# Reading a Designed Interface, One Mutation at a Time

The target is a DUF5659 domain-containing protein from Candidatus Paceibacterota, and the binder is a 92-residue minibinder. Each step alters the best design so far, called the incumbent. Every structure here is a computer model, and every effect on binding is predicted by scoring the modelled interfaces, not measured.

Target sequence: MRQESSYFTTYDLNLSCTLHTLGFSIEKIERRGNRGLFFFKESSELLAQVDSYFKEQITLKPQAFTNSLKAIKNRLYSSWEDRG

Starting binder: NKLSDDEKLDKAVDILQDFQREIYKRGPAPSGKPEVPVEELKSVLKALGEAVKDSSKAAKEVMEKSILEFSKNIKTDLSEEEIIEIFKKAAQ

Predicted complex (target, then binder):
Amino acid sequence: MRQESSYFTTYDLNLSCTLHTLGFSIEKIERRGNRGLFFFKESSELLAQVDSYFKEQITLKPQAFTNSLKAIKNRLYSSWEDRG
Amino acid sequence: NKLSDDEKLDKAVDILQDFQREIYKRGPAPSGKPEVPVEELKSVLKALGEAVKDSSKAAKEVMEKSILEFSKNIKTDLSEEEIIEIFKKAAQ
């Protein structure tokens, strides 16, 4: 039996950082050219926050967001220096 | 050459990211996933194909995977097979 994918995926770094700051785990990041495709386990809770994000209804503490951004950028770009 | 493929992929990713933003601003359908009308999806698939048209086979395959992952996050009347066919035709 083939297992269906249950990921929400996005290239949007700010959306991904927002979701990470709200407590959602980034399951993996795949390099697609010079960009990272972020994979989150799909859930109704995650999809509700994605909707709220694009409707500009999310507020975050600034340092919590910038800590997520720093951690994600380190994860995303540290290994890419060795390519090509 | 690597830079040319990477630039084409970056432009294609910008197109897909912009499209995701547009459809999510409309709000969710009852299914919890944005509904994407067939003609809008066809239009973006053609634009994605055109963006990678002169790239390597490997770069086209990267975009194909991205399109398949994106398609799982929307509700549409196009099958995955039709989605890939439209993209591949435009990417020839």

In the starting model, the binder lays helix 1 and helix 3 across the target, with a loop after helix 1 adding contacts at the edge. Helix 1 brings Asp10 to the target's Asn34, Asp14 to its Arg35 in a salt bridge, and Gln20 to Thr9 and Thr10 through hydrogen bonds. Farther along, the binder's Tyr24 lies against the target's Phe8, Val50 and Phe54. In the loop, Pro28 touches the target's Asp51 and Lys33 pairs with its Glu42. From helix 3, Ser66 bonds to the target's Tyr11 and Arg32, while Asn73 bonds to Tyr7 and Thr9. The target surface is thus a mixture: arginines in one region, aromatic and greasy side chains in another.

## 1. Lys2 and Val62

What should we expect from asparagine in place of Lys2, near the start of the chain, together with alanine in place of Val62 on helix 3?

Prediction: the pair is tolerated, with almost no change, and the incumbent stays. Neither Lys2 nor its replacement has a steady target contact. Val62 rests against the target's Arg32, and alanine leaves only a slight touch there. The binder's Asp6 gains contact with the target's Gly33. Probably little was at stake in Val62's small greasy contact.

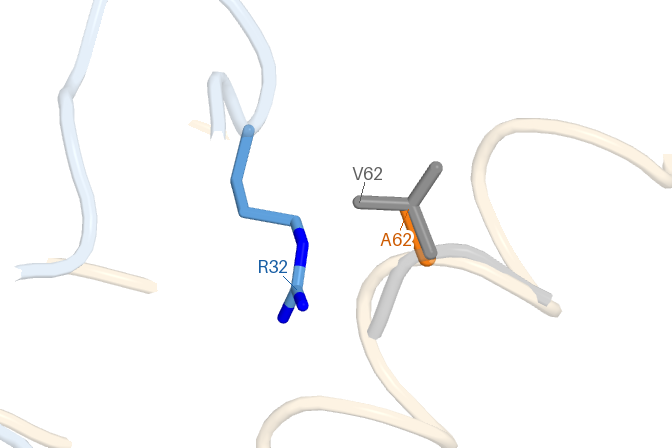
Alanine in place of Val62, with the old side chain in gray, the new one in orange and the target's Arg32 in blue. In every panel, a dashed line is a polar contact in that particular model; the text goes by what most predictions agree on, which may be fewer bonds.

## 2. Asp10 and Val13

Both residues sit on helix 1, facing the target's arginine-rich region. How does the design respond to threonine in place of Asp10 and leucine in place of Val13?

Prediction: this pair is strongly damaging, so the incumbent is kept. Threonine retains the hydrogen bond to the target's Asn34. Leucine still meets the target's Tyr11 but loses Val13's contact with Arg35, and the binder's Asn73 loses its bond to the backbone of Tyr7. Losing aspartate's negative charge near arginines may also hurt, but the two mutations cannot be separated here.

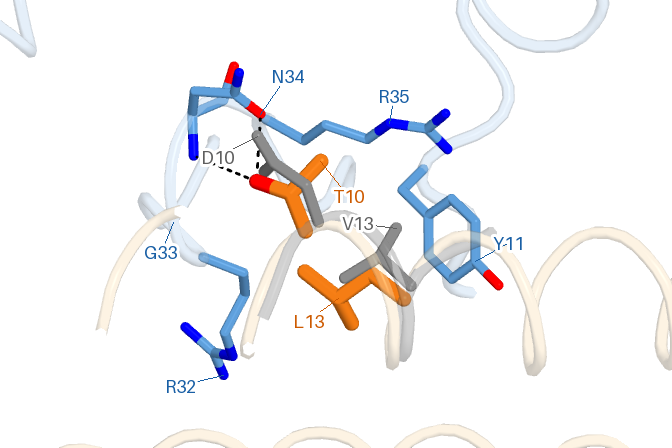
Threonine in place of Asp10 and leucine in place of Val13, with the target's Tyr11, Arg32, Gly33, Asn34 and Arg35.

## 3. Val13 and Asn73

Now consider tyrosine in place of Val13 on helix 1, paired with isoleucine in place of Asn73 on helix 3. Does more bulk help?

Prediction: the combination is damaging, and the incumbent remains. Tyr13 keeps Val13's contacts with the target's Tyr11 and Arg35 and adds Arg32, while the binder's Asp10 gains a salt bridge with Arg35. On helix 3, however, Ile73 keeps only the contact with the target's Phe8; Asn73's hydrogen bonds to Tyr7 and Thr9 vanish. A likely reason is that a greasy side chain cannot replace those polar bonds, though tyrosine may share the blame.

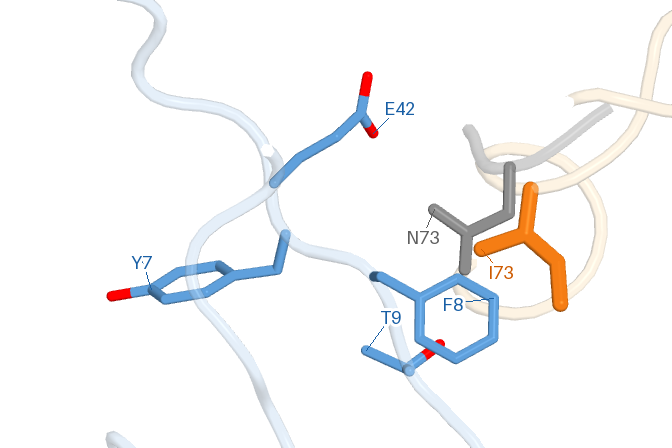
Isoleucine in place of Asn73, with the target's Tyr7, Phe8, Thr9 and Glu42.

## 4. Asp14

Asp14, on helix 1, faces the target's Arg35. Is glutamate in place of Asp14, with the same charge on a longer side chain, an equal partner?

Prediction: it is strongly damaging, and the incumbent holds. Asp14 forms a salt bridge with the target's Arg35, whereas Glu14 has only slight contact with it. The binder's Asp10 picks up a salt bridge to that same arginine, yet this does not rescue the score. Since the charge is unchanged, the extra length is the probable problem.

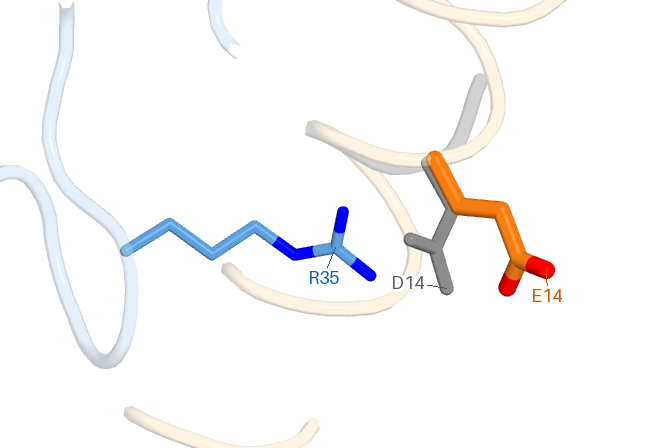
Glutamate in place of Asp14, beside the target's Arg35.

## 5. Pro28

Pro28 lies in the loop after helix 1, near the target's Asp51. What does valine in place of Pro28 do?

Prediction: the mutation is strongly advantageous, and the design carrying Val28 becomes the incumbent. Valine touches the target's Asp51 just as proline did. Elsewhere, the binder's Lys33 gains contact with the target's Leu47, and Lys65 with Arg32. These modest additions do not fully explain so large a predicted gain.

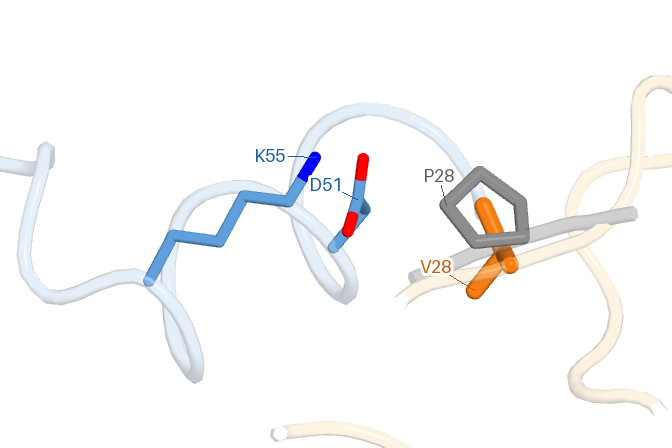
Valine in place of Pro28, with the target's Asp51 and Lys55.

## 6. Lys65 and Asn73

Both positions are on helix 3. What follows from isoleucine in place of Lys65 and alanine in place of Asn73?

Prediction: the pair is strongly damaging, leaving the incumbent as it was. Lys65 has a salt bridge with the target's Glu30 but also sits near the like-charged Arg32; isoleucine gives up the salt bridge and keeps only slight contact with Arg32. Alanine loses Asn73's hydrogen bond to the target's Thr9 and most of its contact with Phe8. The loss of polar partners is a plausible cause, but the shares of the two mutations are unknown.

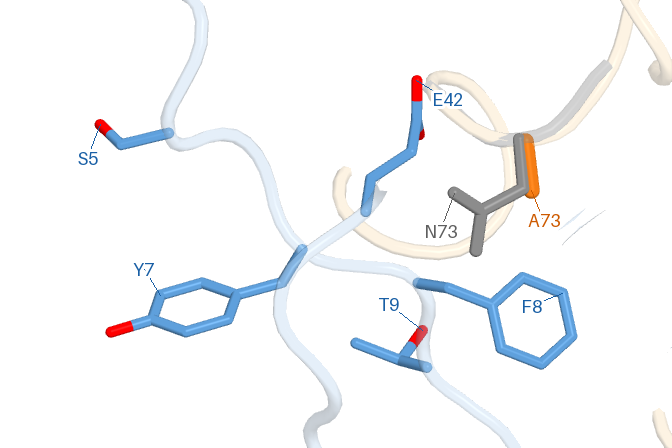
Alanine in place of Asn73, with the target's Ser5, Tyr7, Phe8, Thr9 and Glu42.

## 7. Asn73

Position 73 can also be tested alone. Can histidine in place of Asn73, a larger side chain that still forms hydrogen bonds, do the same job?

Prediction: histidine is strongly damaging, and the incumbent does not change. It bonds to the backbone of the target's Tyr7 and stays against Phe8, but the hydrogen bond to Thr9 is gone. The binder's Lys33 also loses its contact with the target's Leu47. Histidine's different size and shape probably suit the Thr9 side of this site poorly.

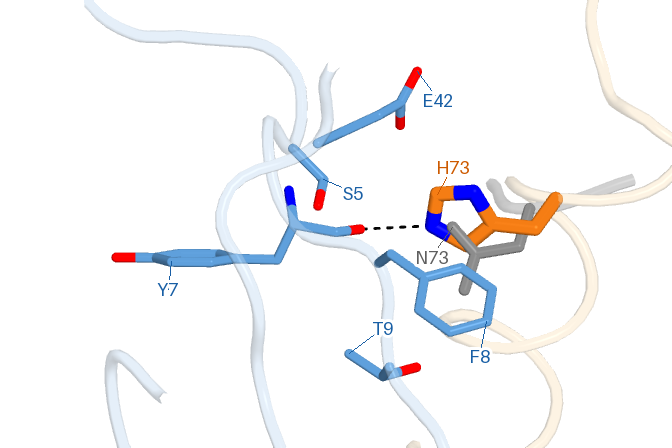
Histidine in place of Asn73, with the target's Ser5, Tyr7, Phe8, Thr9 and Glu42.

## 8. Val13

With the target's Arg35 so close, what becomes of the design with aspartate in place of Val13 on helix 1?

Prediction: aspartate is strongly damaging, so the incumbent stands. Asp13 does form a salt bridge with the target's Arg35, but the binder shifts in the model. Asp14 loses its own salt bridge to that arginine, and Asp10 loses its contacts with the target's Asn34. New contacts from the binder's Gln17, Gln20 and Tyr24 do not compensate. It seems the new acid competes for an arginine that is already paired.

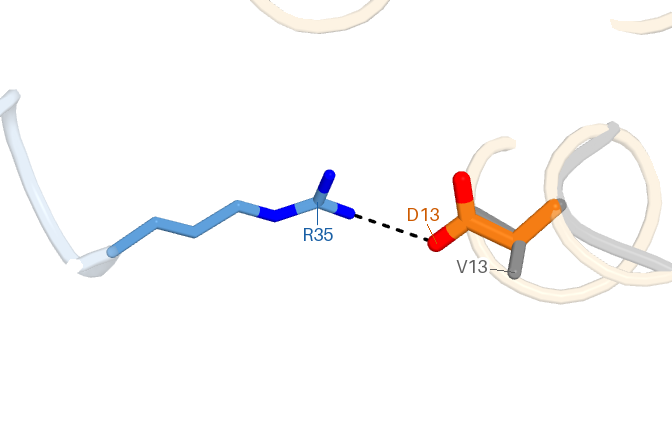
Aspartate in place of Val13, with the old binder laid onto the new pose and the target's Arg35 shown.

## 9. Val13 and Lys72

Here glycine takes the place of Val13 on helix 1, and arginine the place of Lys72 on helix 3. What does removing a side chain at one position and keeping the charge at the other do?

Prediction: the pair is advantageous, and the design with Gly13 and Arg72 becomes the incumbent. Val13's contacts with the target's Tyr11 and Arg35 give way to a hydrogen bond from Gly13's backbone to Arg35. Nearby, the binder's Leu9 reaches the target's Arg32, Asp10 reaches Arg35, and Leu16 reaches Tyr11. On helix 3, Lys72's contact with the target's Ser5 is lost, Arg72 only brushes Glu42, and Lys65 loses its contacts with Glu30 and Arg32. Glycine's small size may give its neighbors room, but the pair shares the credit.

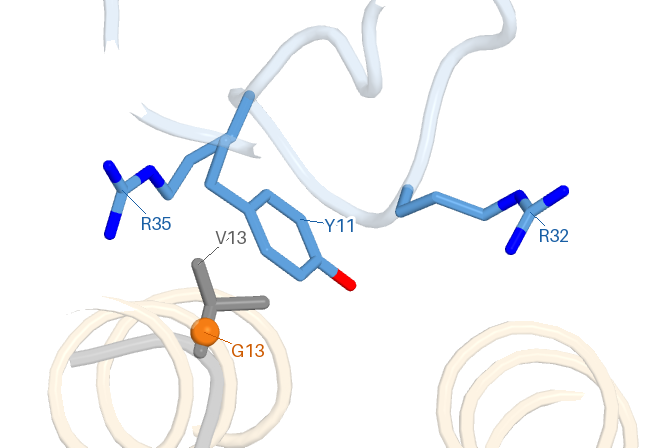
Glycine in place of Val13, with the target's Tyr11, Arg32 and Arg35.

## 10. Asp6

Asp6, early in helix 1, faces the target's Arg31 and Gly33. Does glutamate in place of Asp6 matter?

Prediction: it is tolerated, with no real change, and the incumbent stays. Asp6 makes a salt bridge with the target's Arg31; Glu6 loses it but still touches Gly33. That salt bridge therefore seems to count for little in the prediction.

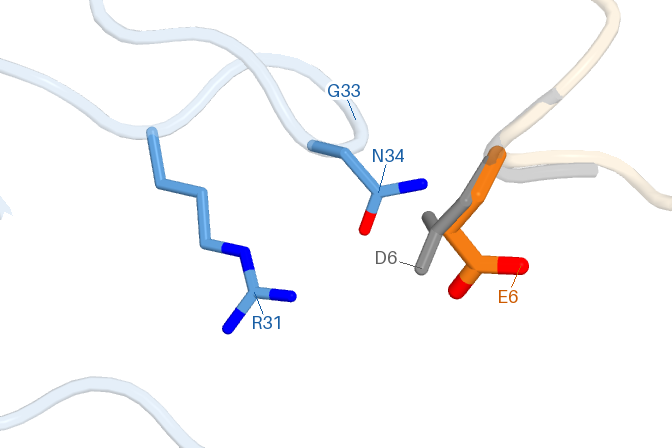
Glutamate in place of Asp6, with the target's Arg31, Gly33 and Asn34.

## 11. Glu69

On helix 3, Glu69 lies against the target's Thr9 and Phe39. What if glutamine, similar in size but uncharged, stands in place of Glu69?

Prediction: glutamine is tolerated at about the same level, and the incumbent is retained. It keeps the contact with the target's Phe39, loses Thr9 and gains a hydrogen bond to Arg32. Gly13's backbone bond to the target's Arg35 disappears. A negative charge at position 69 appears unnecessary.

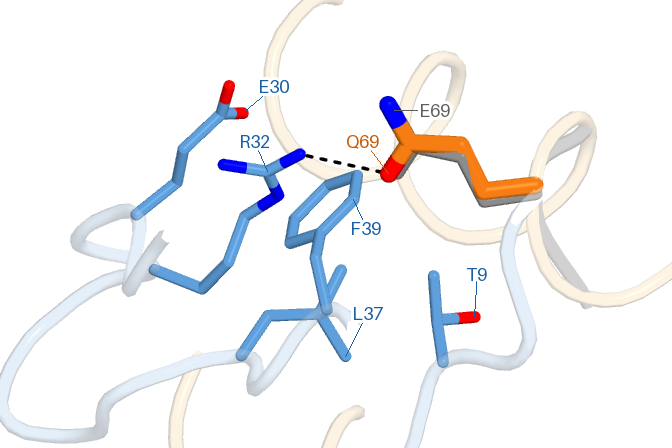
Glutamine in place of Glu69, with the target's Thr9, Glu30, Arg32, Leu37 and Phe39.

## 12. Tyr24

Tyr24, toward the end of helix 1, meets the target's greasy region. Is its hydroxyl needed, or will phenylalanine in place of Tyr24 do?

Prediction: phenylalanine is tolerated, roughly matching the incumbent, which stays in place. It touches the same three target residues, Phe8, Val50 and Phe54. The binder's Lys25 gains contact with Phe54, while Gly13 loses its backbone bond to the target's Arg35. The aromatic ring probably does the useful work, not the hydroxyl.

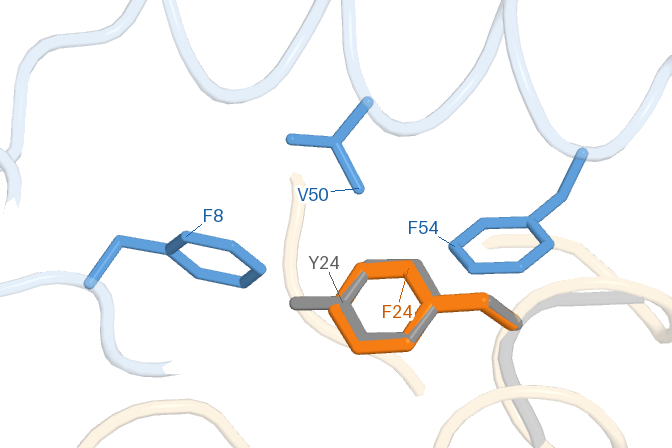
Phenylalanine in place of Tyr24, with the target's Phe8, Val50 and Phe54.

## 13. Gln20

Gln20, on helix 1, hydrogen-bonds to the target's Thr10 and to the backbone of Thr9. How does aspartate in place of Gln20 fare?

Prediction: aspartate is strongly damaging, and the incumbent is unchanged. Asp20 has no steady target contact, so both hydrogen bonds are lost, and the binder's Tyr24 loses its contact with the target's Phe8. Aspartate is shorter and charged, so it is probably a poor substitute for glutamine's longer, neutral side chain.

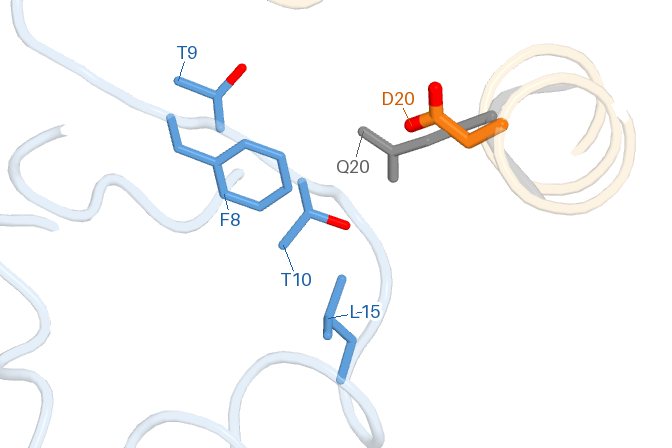
Aspartate in place of Gln20, with the target's Phe8, Thr9, Thr10 and Leu15.

## 14. Tyr24 and Lys25

Can a greasy neighbor cover for a lost ring? The mutations are alanine in place of Tyr24 and leucine in place of Lys25, both on helix 1.

Prediction: together they are strongly damaging, and the incumbent survives. Ala24 keeps contact with the target's Phe54 but loses Phe8 and Val50. Leu25 gains contact with Phe54, where Lys25 had only a slight touch. The missing ring at position 24 is the likelier cause, although leucine's part is not isolated.

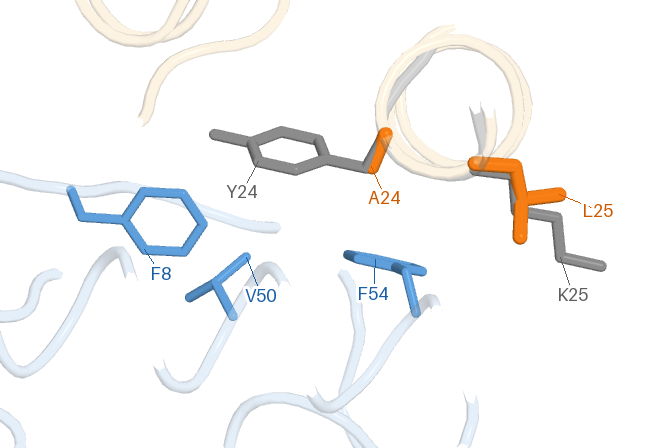
Alanine in place of Tyr24 and leucine in place of Lys25, with the target's Phe8, Val50 and Phe54.

## 15. Leu16 and Lys33

What happens with phenylalanine in place of Leu16 on helix 1 and tyrosine in place of Lys33 in the loop?

Prediction: the pair is tolerated, and the incumbent stays. Phe16 still meets the target's Tyr11. Tyr33 exchanges the salt bridge with the target's Glu42 for a hydrogen bond and keeps contact with Leu47. The binder's Tyr24 loses the target's Phe8, and Ser66 loses some contact with Tyr11. A polar aromatic residue seems able to serve at position 33.

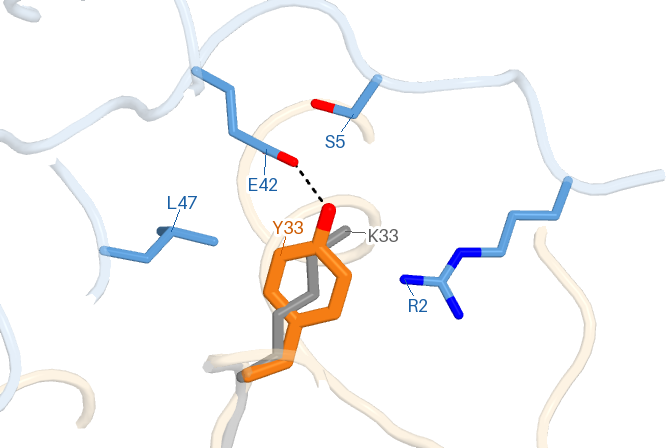
Tyrosine in place of Lys33, with the target's Arg2, Ser5, Glu42 and Leu47.

## 16. Tyr24 and Lys25

The same two positions return with different side chains: histidine in place of Tyr24 and threonine in place of Lys25. Is this ring sufficient?

Prediction: the pair is tolerated, with little change, and the incumbent remains. His24 keeps the target's Val50 and Phe54 but gives up Phe8. Thr25, like Lys25, only lightly touches Phe54, and Gly13's backbone bond to the target's Arg35 is lost. Another aromatic ring appears to be an adequate stand-in.

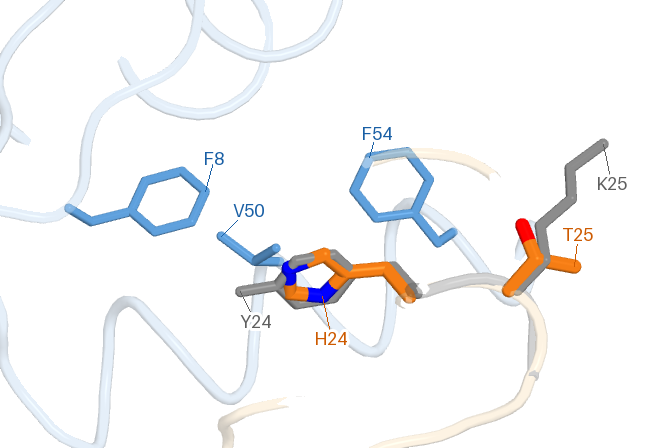
Histidine in place of Tyr24 and threonine in place of Lys25, with the target's Phe8, Val50 and Phe54.

## 17. Arg72

Arg72, on helix 3, sits at the edge of the interface. What does leucine in place of Arg72 change?

Prediction: leucine is tolerated and scores about the same, so the incumbent is kept. Arg72 has only slight contact with the target's Glu42; Leu72 brushes Glu42 and Arg2. With so little contact either way, the positive charge probably adds little.

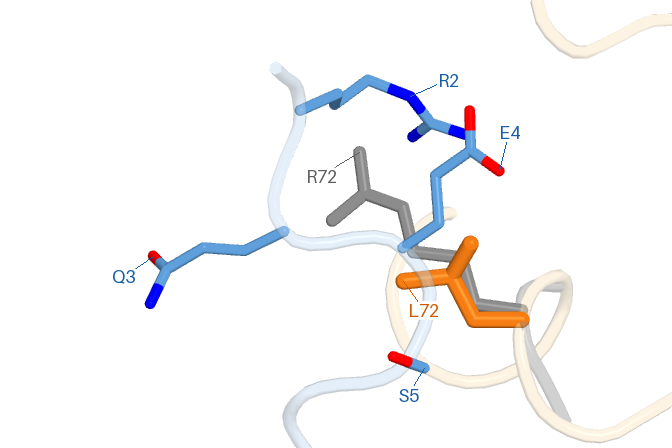
Leucine in place of Arg72, with the target's Arg2, Gln3, Glu4 and Ser5.

## 18. Lys33

Finally, take arginine in place of Lys33 in the loop. Does one positive residue serve as well as another?

Prediction: arginine is tolerated, on a par with the incumbent, which stays. It preserves the salt bridge with the target's Glu42 but loses Lys33's contact with Leu47. The partnership with Glu42 probably matters more than that greasy contact.

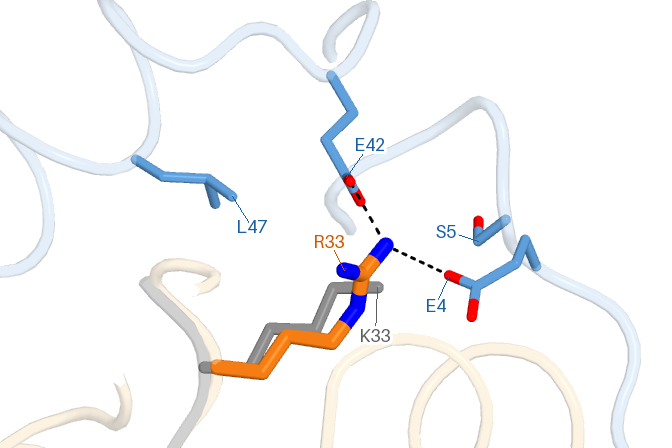
Arginine in place of Lys33, with the target's Glu4, Ser5, Glu42 and Leu47.

## The best design

The overall best is the incumbent set in step 9, with Val28, Gly13 and Arg72. It is predicted to be strongly advantageous over the starting design, and its modelled interface is a confident one, though real binding remains untested.

Final binder: NKLSDDEKLDKAGDILQDFQREIYKRGVAPSGKPEVPVEELKSVLKALGEAVKDSSKAAKEVMEKSILEFSRNIKTDLSEEEIIEIFKKAAQ

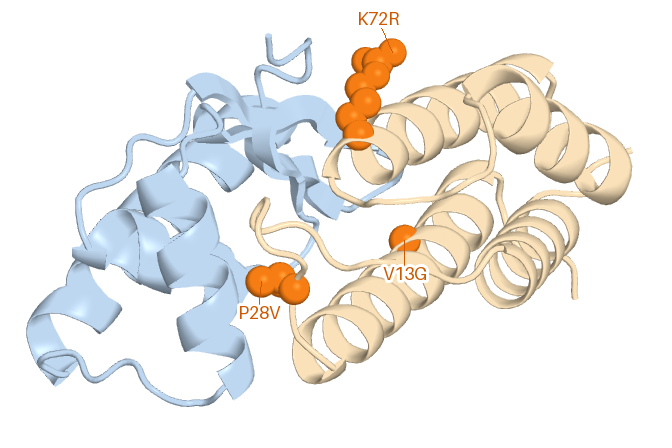
The whole final complex, with the target in pale blue, the binder in pale orange and the side chains that differ from the start as orange spheres.

## What this target wants from a binder

The predictions favor a precise polar match along helix 1. Position 14 calls for aspartate to pair with the target's Arg35; glutamate is too poor a substitute despite its charge. Position 20 favors glutamine, bonded to Thr9 and Thr10, over aspartate. Aspartate at position 10 looks worth keeping, though its replacement was tested only alongside another mutation.

At position 13, glycine appears in the best design, while aspartate alone is strongly damaging. Leucine and tyrosine also fare badly, but each came with a second mutation, so a preference for small size is only a suggestion.

Position 24 favors an aromatic ring against the target's Val50 and Phe54. Tyrosine and phenylalanine serve about equally, histidine seems to serve too, and alanine is best avoided. On helix 3, position 73 favors asparagine: histidine alone is strongly damaging, and every replacement tried loses the bond to Thr9.

In the loop, valine is preferred to proline at position 28, for reasons the contacts leave largely open. Position 33 accepts lysine or arginine, and apparently tyrosine, all of which keep a polar link to Glu42. Positions 6, 69 and 72 look forgiving, so they offer freedom for other design needs. The broader lesson is that an added contact or charge earns little if it disturbs a partnership already in place.